Minibinder design against a DUF3788 domain-containing protein

The target was a DUF3788 domain-containing protein from Bacteroidota, possibly a single domain of it. The starting binder was a helical minibinder of 63 residues.

Target sequence: MDDISVFTDKTIIPDEETLSSGIGDTYPLWNDIKSYVYEHYPKATEEWKYPGAKYGWSFRVKDKKRVIIYLLPRENYFLAAMVFSPKATEMVLESPITDIIKDELRAARPYAEGRGIRIPVKNQKDVKDIKLLIDIKLAH

Starting binder: RTLLEEIYDMIIDVALFDPGLTLEQMVPPLRAMIERQKGKDVADRFSDAELLQMIKNYPLDGQ

Co-folded model of the target and the binder:
């Protein structure tokens, strides 16, 4: 029932050791995704945010105007979340990405800024599609 | 950054963190985020109807 960060204490910003303990064996995948964003957009910045007790700590990599990708820690895995403009949505639907992700994007509620999806990251195969999504996000 | 831009970021946060909410159900957590991040005085400037309209029409000023 609870779709909440594994890190719930607002007084403790997660460090690398805490992150590694919380998301377990997926920690190298988190770092791989983060490094990919920086390799393709070196001016990116990152931050932990605590939006409220209902959600707990979330992580984001951003440029000056927008979040590029959200990384939402869970117990022994994490969610990668991204928002796609209408144009970027069209590009994702036309790309060779897995149909599961396309179906989630089609089902997502459109807001004026676009639509968001959340992808569980549990093993290496999940990372390939996220990198393609990052490419599409950064192109638009 | 303008207050409207920050509120729109909070709308996206609610949508990503609670994807099953109706638009009406997004209003209470949005108000809570505004209060937490900007203060009660800022949150009190908006009626529930105004927040719902922001959720439906983001961005309001073409930002």
């Amino acid at each position: 029932m609870d779709d909440i960060s594994v890190f719930t204490d607002k007084t403790i910003i997660p460090d690398e050791e805490t992150l590694s303990s919380g998301i377990g064996d997926t920690y190298p995948l988190w770092n791989d995704i983060k490094s990919y964003v920086y390799e393709h957009y070196p001016k990116a910045t990152e931050e932990w945010k605590y939006p409220g007790a209902k959600y707990g700590w979330s992580f984001r990599v951003k440029d000056k105007k927008r979040v590029i990708i959200y990384l939402l820690p869970r117990e022994n895995y994490f969610l990668a979340a991204m928002v796609f403009s209408p144009k970027a949505t069209e590009m994702v639907l036309e790309s060779p990405i897995t149909d599961i992700i396309k179906d989630e994007l089609r089902a997502a509620r459109p807001y004026a800024e676009g639509r968001g999806i959340r992808i569980p990251v549990k093993n290496q195969k999940d990372v390939k599609d996220i990198k393609l999504l990052i490419d599409i996000k950064l192109a638009h | 950054r303008t207050l409207l831009e920050e509120i729109y970021d909070m709308i996206i946060d609610v949508a990503l963190f609670d994807p099953g909410l109706t638009l009406e159900q997004m209003v209470p957590p949005l108000r809570a985020m505004i209060e937490r991040q900007k203060g009660k005085d800022v949150a009190d400037r908006f009626s529930d109807a105004e927040l719902l309209q922001m959720i439906k029409n983001y961005p309001l000023d073409g930002q």

The site on the target comprised strand residues, including R60, Y70, L72, A81, V83 and R118, and the loops spanning Y50 to Y55 and R109 to E113. All structures and binding effects described here were computed, and none was measured. Each design was made from and compared with the template, meaning the best binder up to that point. Mutations always refer to the binder.

Design 1. M33->Q + R36->Q, both in helix 2, left predicted affinity about the same. M33 had rested against target P51 and Y55, whereas the more polar glutamine kept only P51. Q36 packed against target Y50, which the arginine had only grazed, and the backbone of binder F17 gained a hydrogen bond to target R118. Gains and losses may have cancelled, and the template stayed.

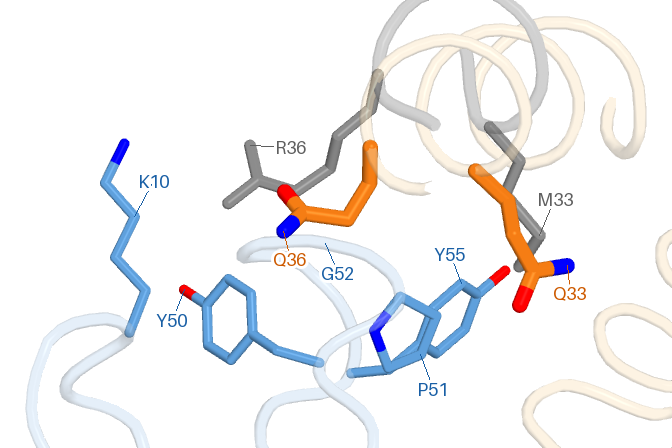
M33->Q + R36->Q near target Y50, P51 and Y55, with old side chains in gray, new ones in orange and target residues in blue. These views use one predicted model apiece and draw its polar contacts as dashes; the description keeps to bonds found in a majority of the models.

Design 2. L16->V + F17->V, in helix 1, scored level with the template. L16 had lain against target Y70, A81, V83 and G116, with a backbone hydrogen bond to R118, and F17 against target P51, Y55, S58 and L72. The smaller valines kept only Y70 and Y55, respectively. The pose shifted, and binder M33 also lost target Y55. The contacts did not explain why so much lost packing cost so little. Neither mutation was kept.

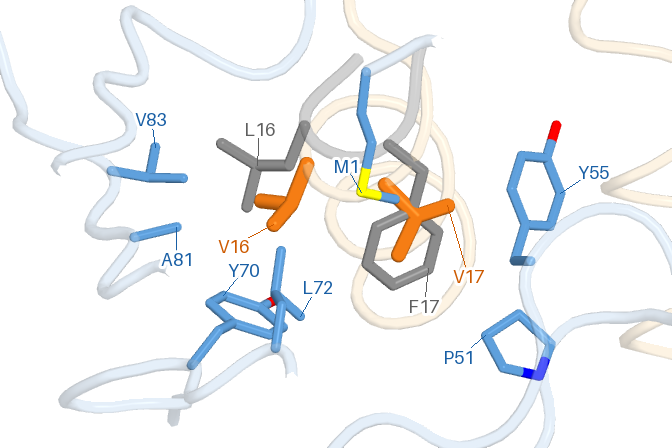
L16->V + F17->V among target P51, Y55, Y70, L72, A81 and V83.

Design 3. With L21->S + R36->D, predicted affinity hardly moved. Loop residue 21 hydrogen-bonded to target R109 through its backbone, which serine could do as well as leucine. The short aspartate at 36 only brushed target G52, and binder L16 lost its backbone bond to target R118. The template was retained.

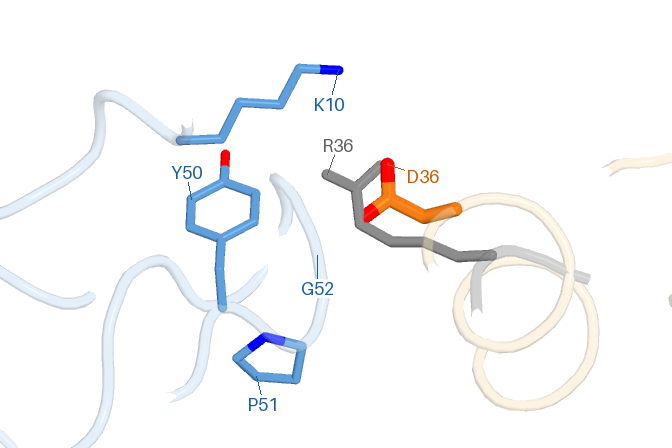
R36->D beside target K10, Y50, P51 and G52.

Design 4. D13->P + N57->K was inferior by the score and was dropped. In the template, D13 of helix 1 formed a salt bridge with target R60 and a hydrogen bond to Y70, while N57 of helix 4 lay at the fringe, by target A112. The mutant could not be placed reliably on the target. Proline can make neither side-chain interaction and tends to break helices, so it was the likelier cause, though it was not tested alone.

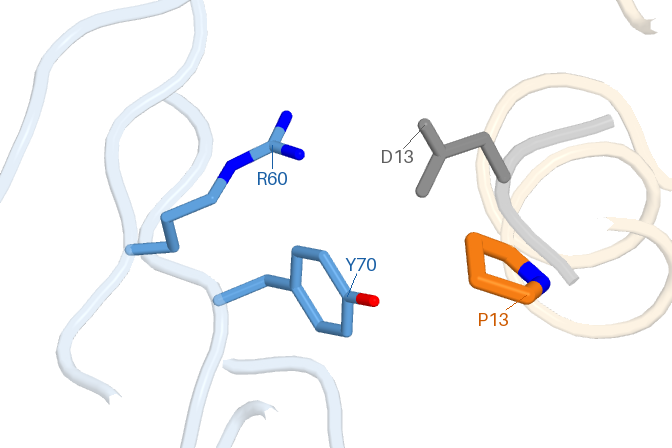
D13->P beside target R60 and Y70.

Design 5. D18->E + T22->S, in the loop after helix 1, increased predicted affinity. Glutamate preserved the aspartate's salt bridge to target K54 and its hydrogen bond and packing with Y55, and the longer chain now also lay against K54. Residue 22 only skimmed target R109 before and after. Binder R36 gained a hydrogen bond to the backbone of target Y50. The extra reach at 18 may have helped, but the mutations were not separated. Both entered the template.

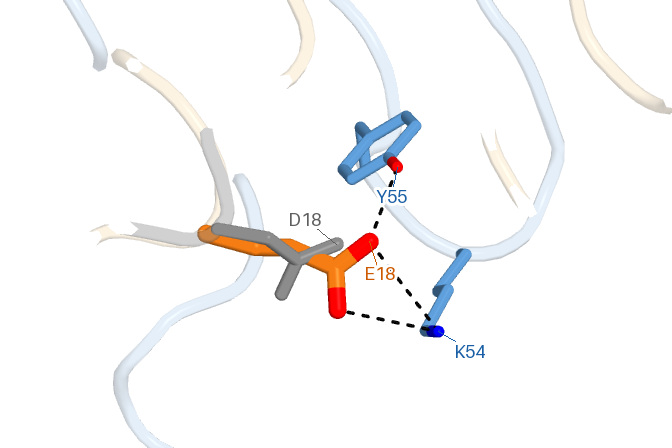
D18->E beside target K54 and Y55.

Design 6. A15->I + L16->F decreased predicted affinity. A15 had sat against target Y111, and L16 on the patch formed by target Y70, A81, V83 and G116. The model gave no trustworthy pose for the mutant. Enlarging adjacent residues of helix 1 may have crowded the interface, although either could have been responsible. The template stayed.

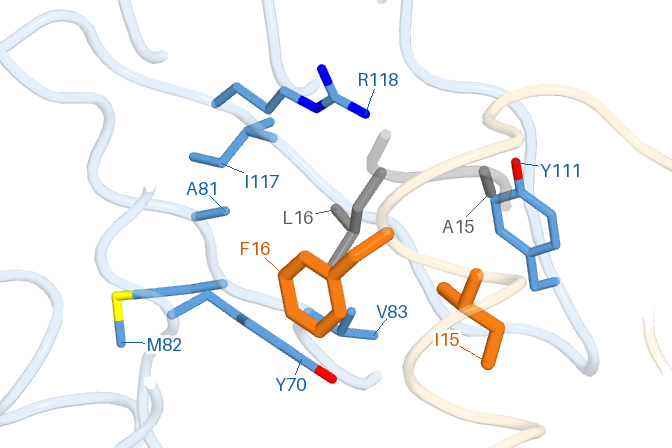
A15->I + L16->F near target Y70, A81, V83, Y111 and R118.

Design 7. L16->K + Q37->K was far inferior by the score and was discarded. No dependable pose emerged, so only the old contacts offered clues. Lysine at 16 would bring a charge onto a largely nonpolar patch, close to target R118. Q37 in helix 2 had hydrogen-bonded to target K49, which a lysine would tend to repel. Either effect, or both, could account for the loss.

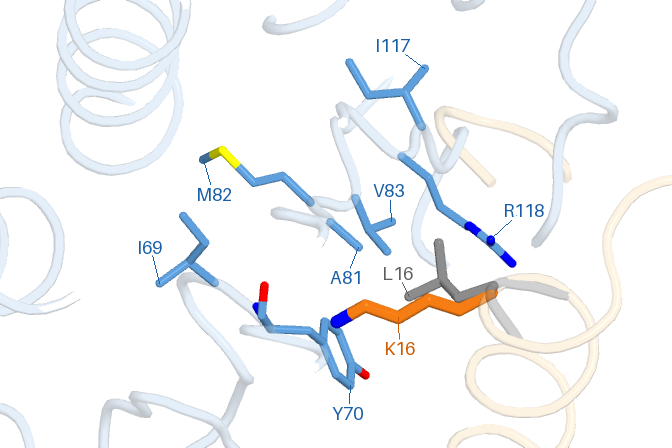
L16->K, laid onto the earlier design's pose, near target Y70, A81, V83 and R118.

Design 8. R36->E raised predicted affinity and was carried forward. The arginine had packed on target Y50 and bonded to its backbone, but it also held a positive charge near target K10. Glutamate formed a salt bridge with K10 and lay along Y50, P51 and G52, while binder Y58 lost its packing on target A112. Turning repulsion into attraction probably drove the gain. The aspartate of design 3 had made no such bridge, perhaps because it was too short.

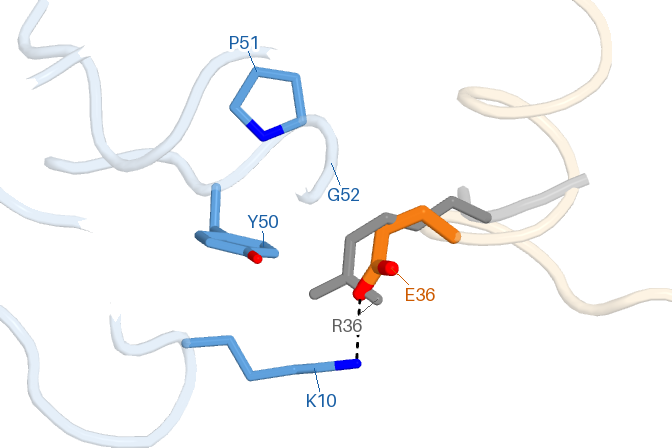
R36->E beside target K10, Y50, P51 and G52.

Design 9. S22->Y made no appreciable difference to the score. The tyrosine packed against target R109, which serine had scarcely reached. Extra contact between this loop position and a flexible side chain apparently added little, and S22 remained.

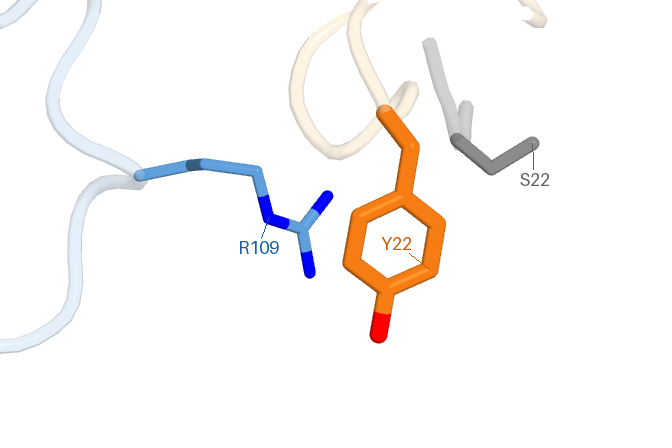
S22->Y beside target R109.

Design 10. For F17->Y + L21->I, predicted affinity was essentially unchanged. Y17 kept the ring's packing on target P51, Y55, S58 and L72 and added hydrogen bonds to S58 and R60. Residue 21 stayed marginal to target R109. Elsewhere, binder I12, P29 and Y58 gained contacts with target Y111, Y55 and A112, respectively, and binder E36 lost target G52. The cost of stripping water from the hydroxyl may have offset its new bonds. The pair was not adopted.

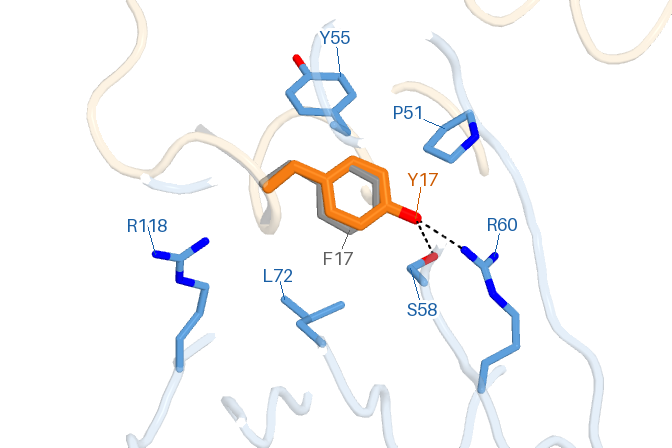
F17->Y among target P51, Y55, S58, R60, L72 and R118.

Design 11. E18->M + E36->M sharply decreased predicted affinity. The glutamates had formed salt bridges with target K54 and K10, respectively, and E18 had also hydrogen-bonded to target Y55. Methionine has similar length but no charge, and the mutant's pose was too uncertain to interpret. Losing both bridges together was a plausible cause, with the share of each unknown. The template kept its glutamates.

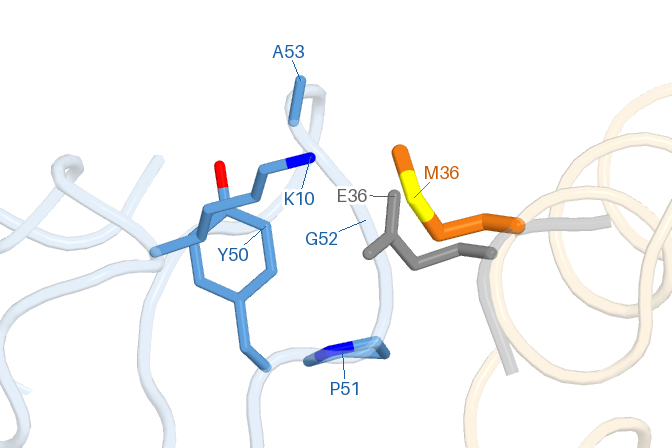
E36->M beside target K10, Y50, P51 and G52.

Design 12. Y58->F + P59->S, at the end of helix 4 and in the loop after it, was far superior by the score. The old residues had only grazed target Y111 and E113. F58 packed on target Y111, A112 and E113 and made a backbone-to-backbone hydrogen bond with A112, while S59 lay against Y111. Binder L60 gained a similar bond with target P110, and binder I11 and I12 settled against target Y111. Removing the rigid proline may have let the tail align with this target loop. This design became the template.

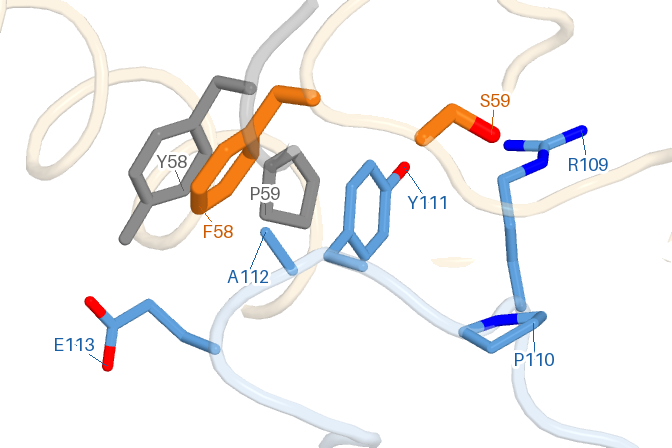
Y58->F + P59->S along the target loop from R109 to E113.

Design 13. F58->Y increased predicted affinity and was kept. The restored tyrosine retained the phenylalanine's packing and backbone bond and added a hydrogen bond to the backbone of target E113, the likely source of the gain. This binder differed from design 8 only by P59->S, so the large advance in design 12 could be traced to that mutation.

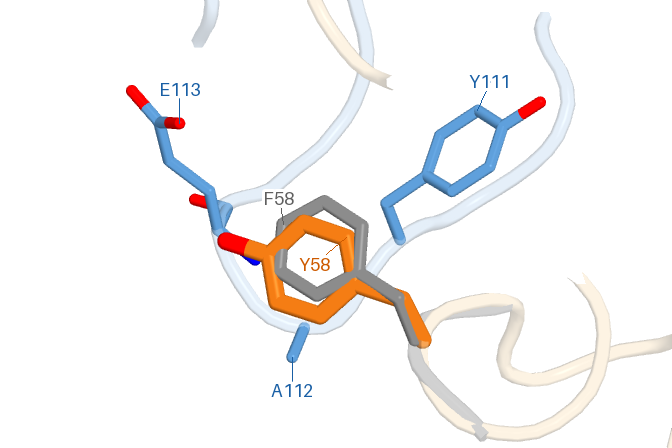
F58->Y beside target Y111, A112 and E113.

Design 14. D13->Q scored on a par with the template. Glutamine replaced the salt bridge to target R60 with a hydrogen bond, and the hydrogen bond to target Y70 with packing. Binder F17 and Y58 lost contact with target S58 and E113, respectively. A neutral polar partner seemed sufficient for R60, but D13 stayed.

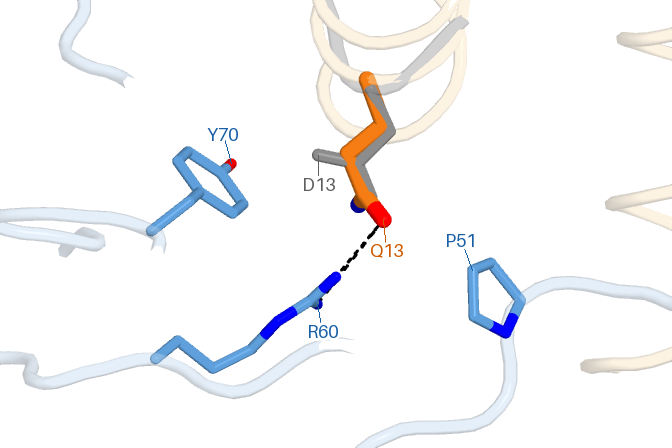
D13->Q near target P51, R60 and Y70.

Design 15. L60->I, in the tail, neither raised nor lowered predicted affinity appreciably. Isoleucine kept the backbone bond with target P110 and the packing on P110 and Y111, and also reached A112. However, binder D61 lost its salt bridge and packing with target R109, which may have evened out the exchange. L60 was retained.

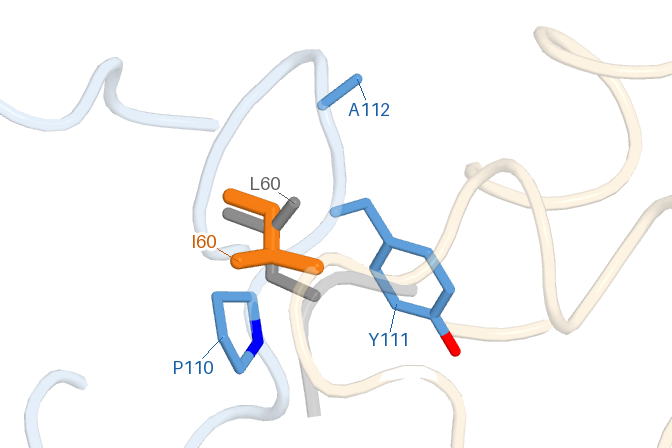
L60->I beside target P110, Y111 and A112.

Design 16. M26->I, in helix 2, left the score much as it was. Methionine had packed on target Y111, whereas the shorter, branched isoleucine only brushed Y111 and R109. The contact may have been dispensable because several other binder residues surrounded that ring. The template did not change.

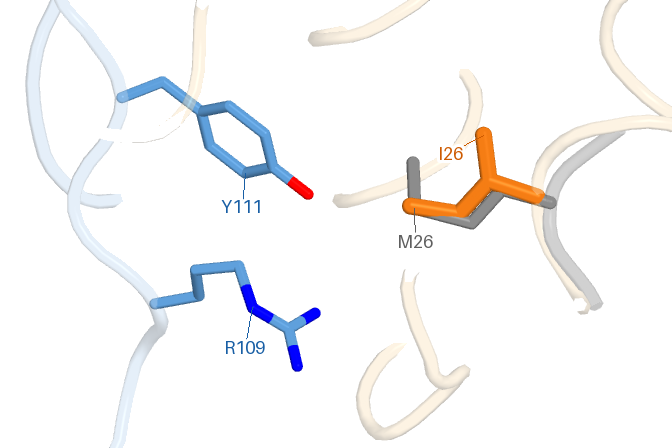
M26->I near target R109 and Y111.

The best binder was design 13, carrying D18->E + T22->S + R36->E + P59->S. It was far superior to the starting binder by the score, and its interface was predicted with confidence.

Final binder: RTLLEEIYDMIIDVALFEPGLSLEQMVPPLRAMIEEQKGKDVADRFSDAELLQMIKNYSLDGQ

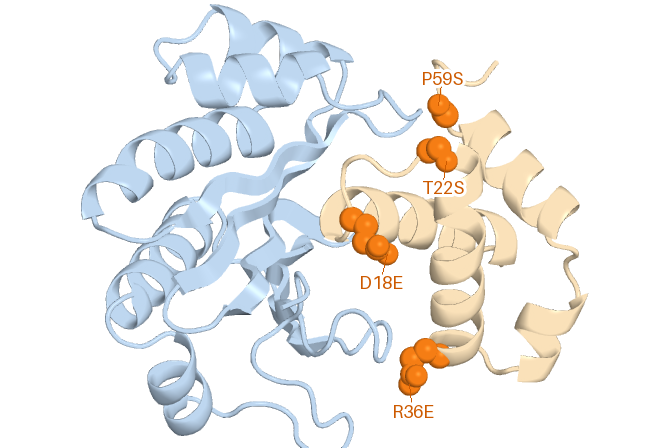
The final complex, with the target in pale blue, the binder in pale orange and side chains that differ from the start as orange spheres.

The predictions favored a binder whose tail followed the target loop from R109 to E113. That meant serine rather than proline at binder position 59, tyrosine at 58, and backbone hydrogen bonds from binder residues 58 and 60 to target A112 and P110. Binder I11, I12 and A15 packed on target Y111 in this arrangement. The predictions also favored glutamates at binder positions 18 and 36, facing target K54 and K10. Binder position 13 suited a polar partner for target R60, while L16 and F17 covered the nonpolar strand surface, although smaller valines or a tyrosine at 17 were tolerated. Substitutions at binder positions 21, 22, 26 and 33 appeared to matter little.

The changes to avoid, each seen only within a pair of mutations, were proline in helix 1, added bulk at binder positions 15 and 16, lysines at 16 and 37, and removal of both acidic groups at 18 and 36.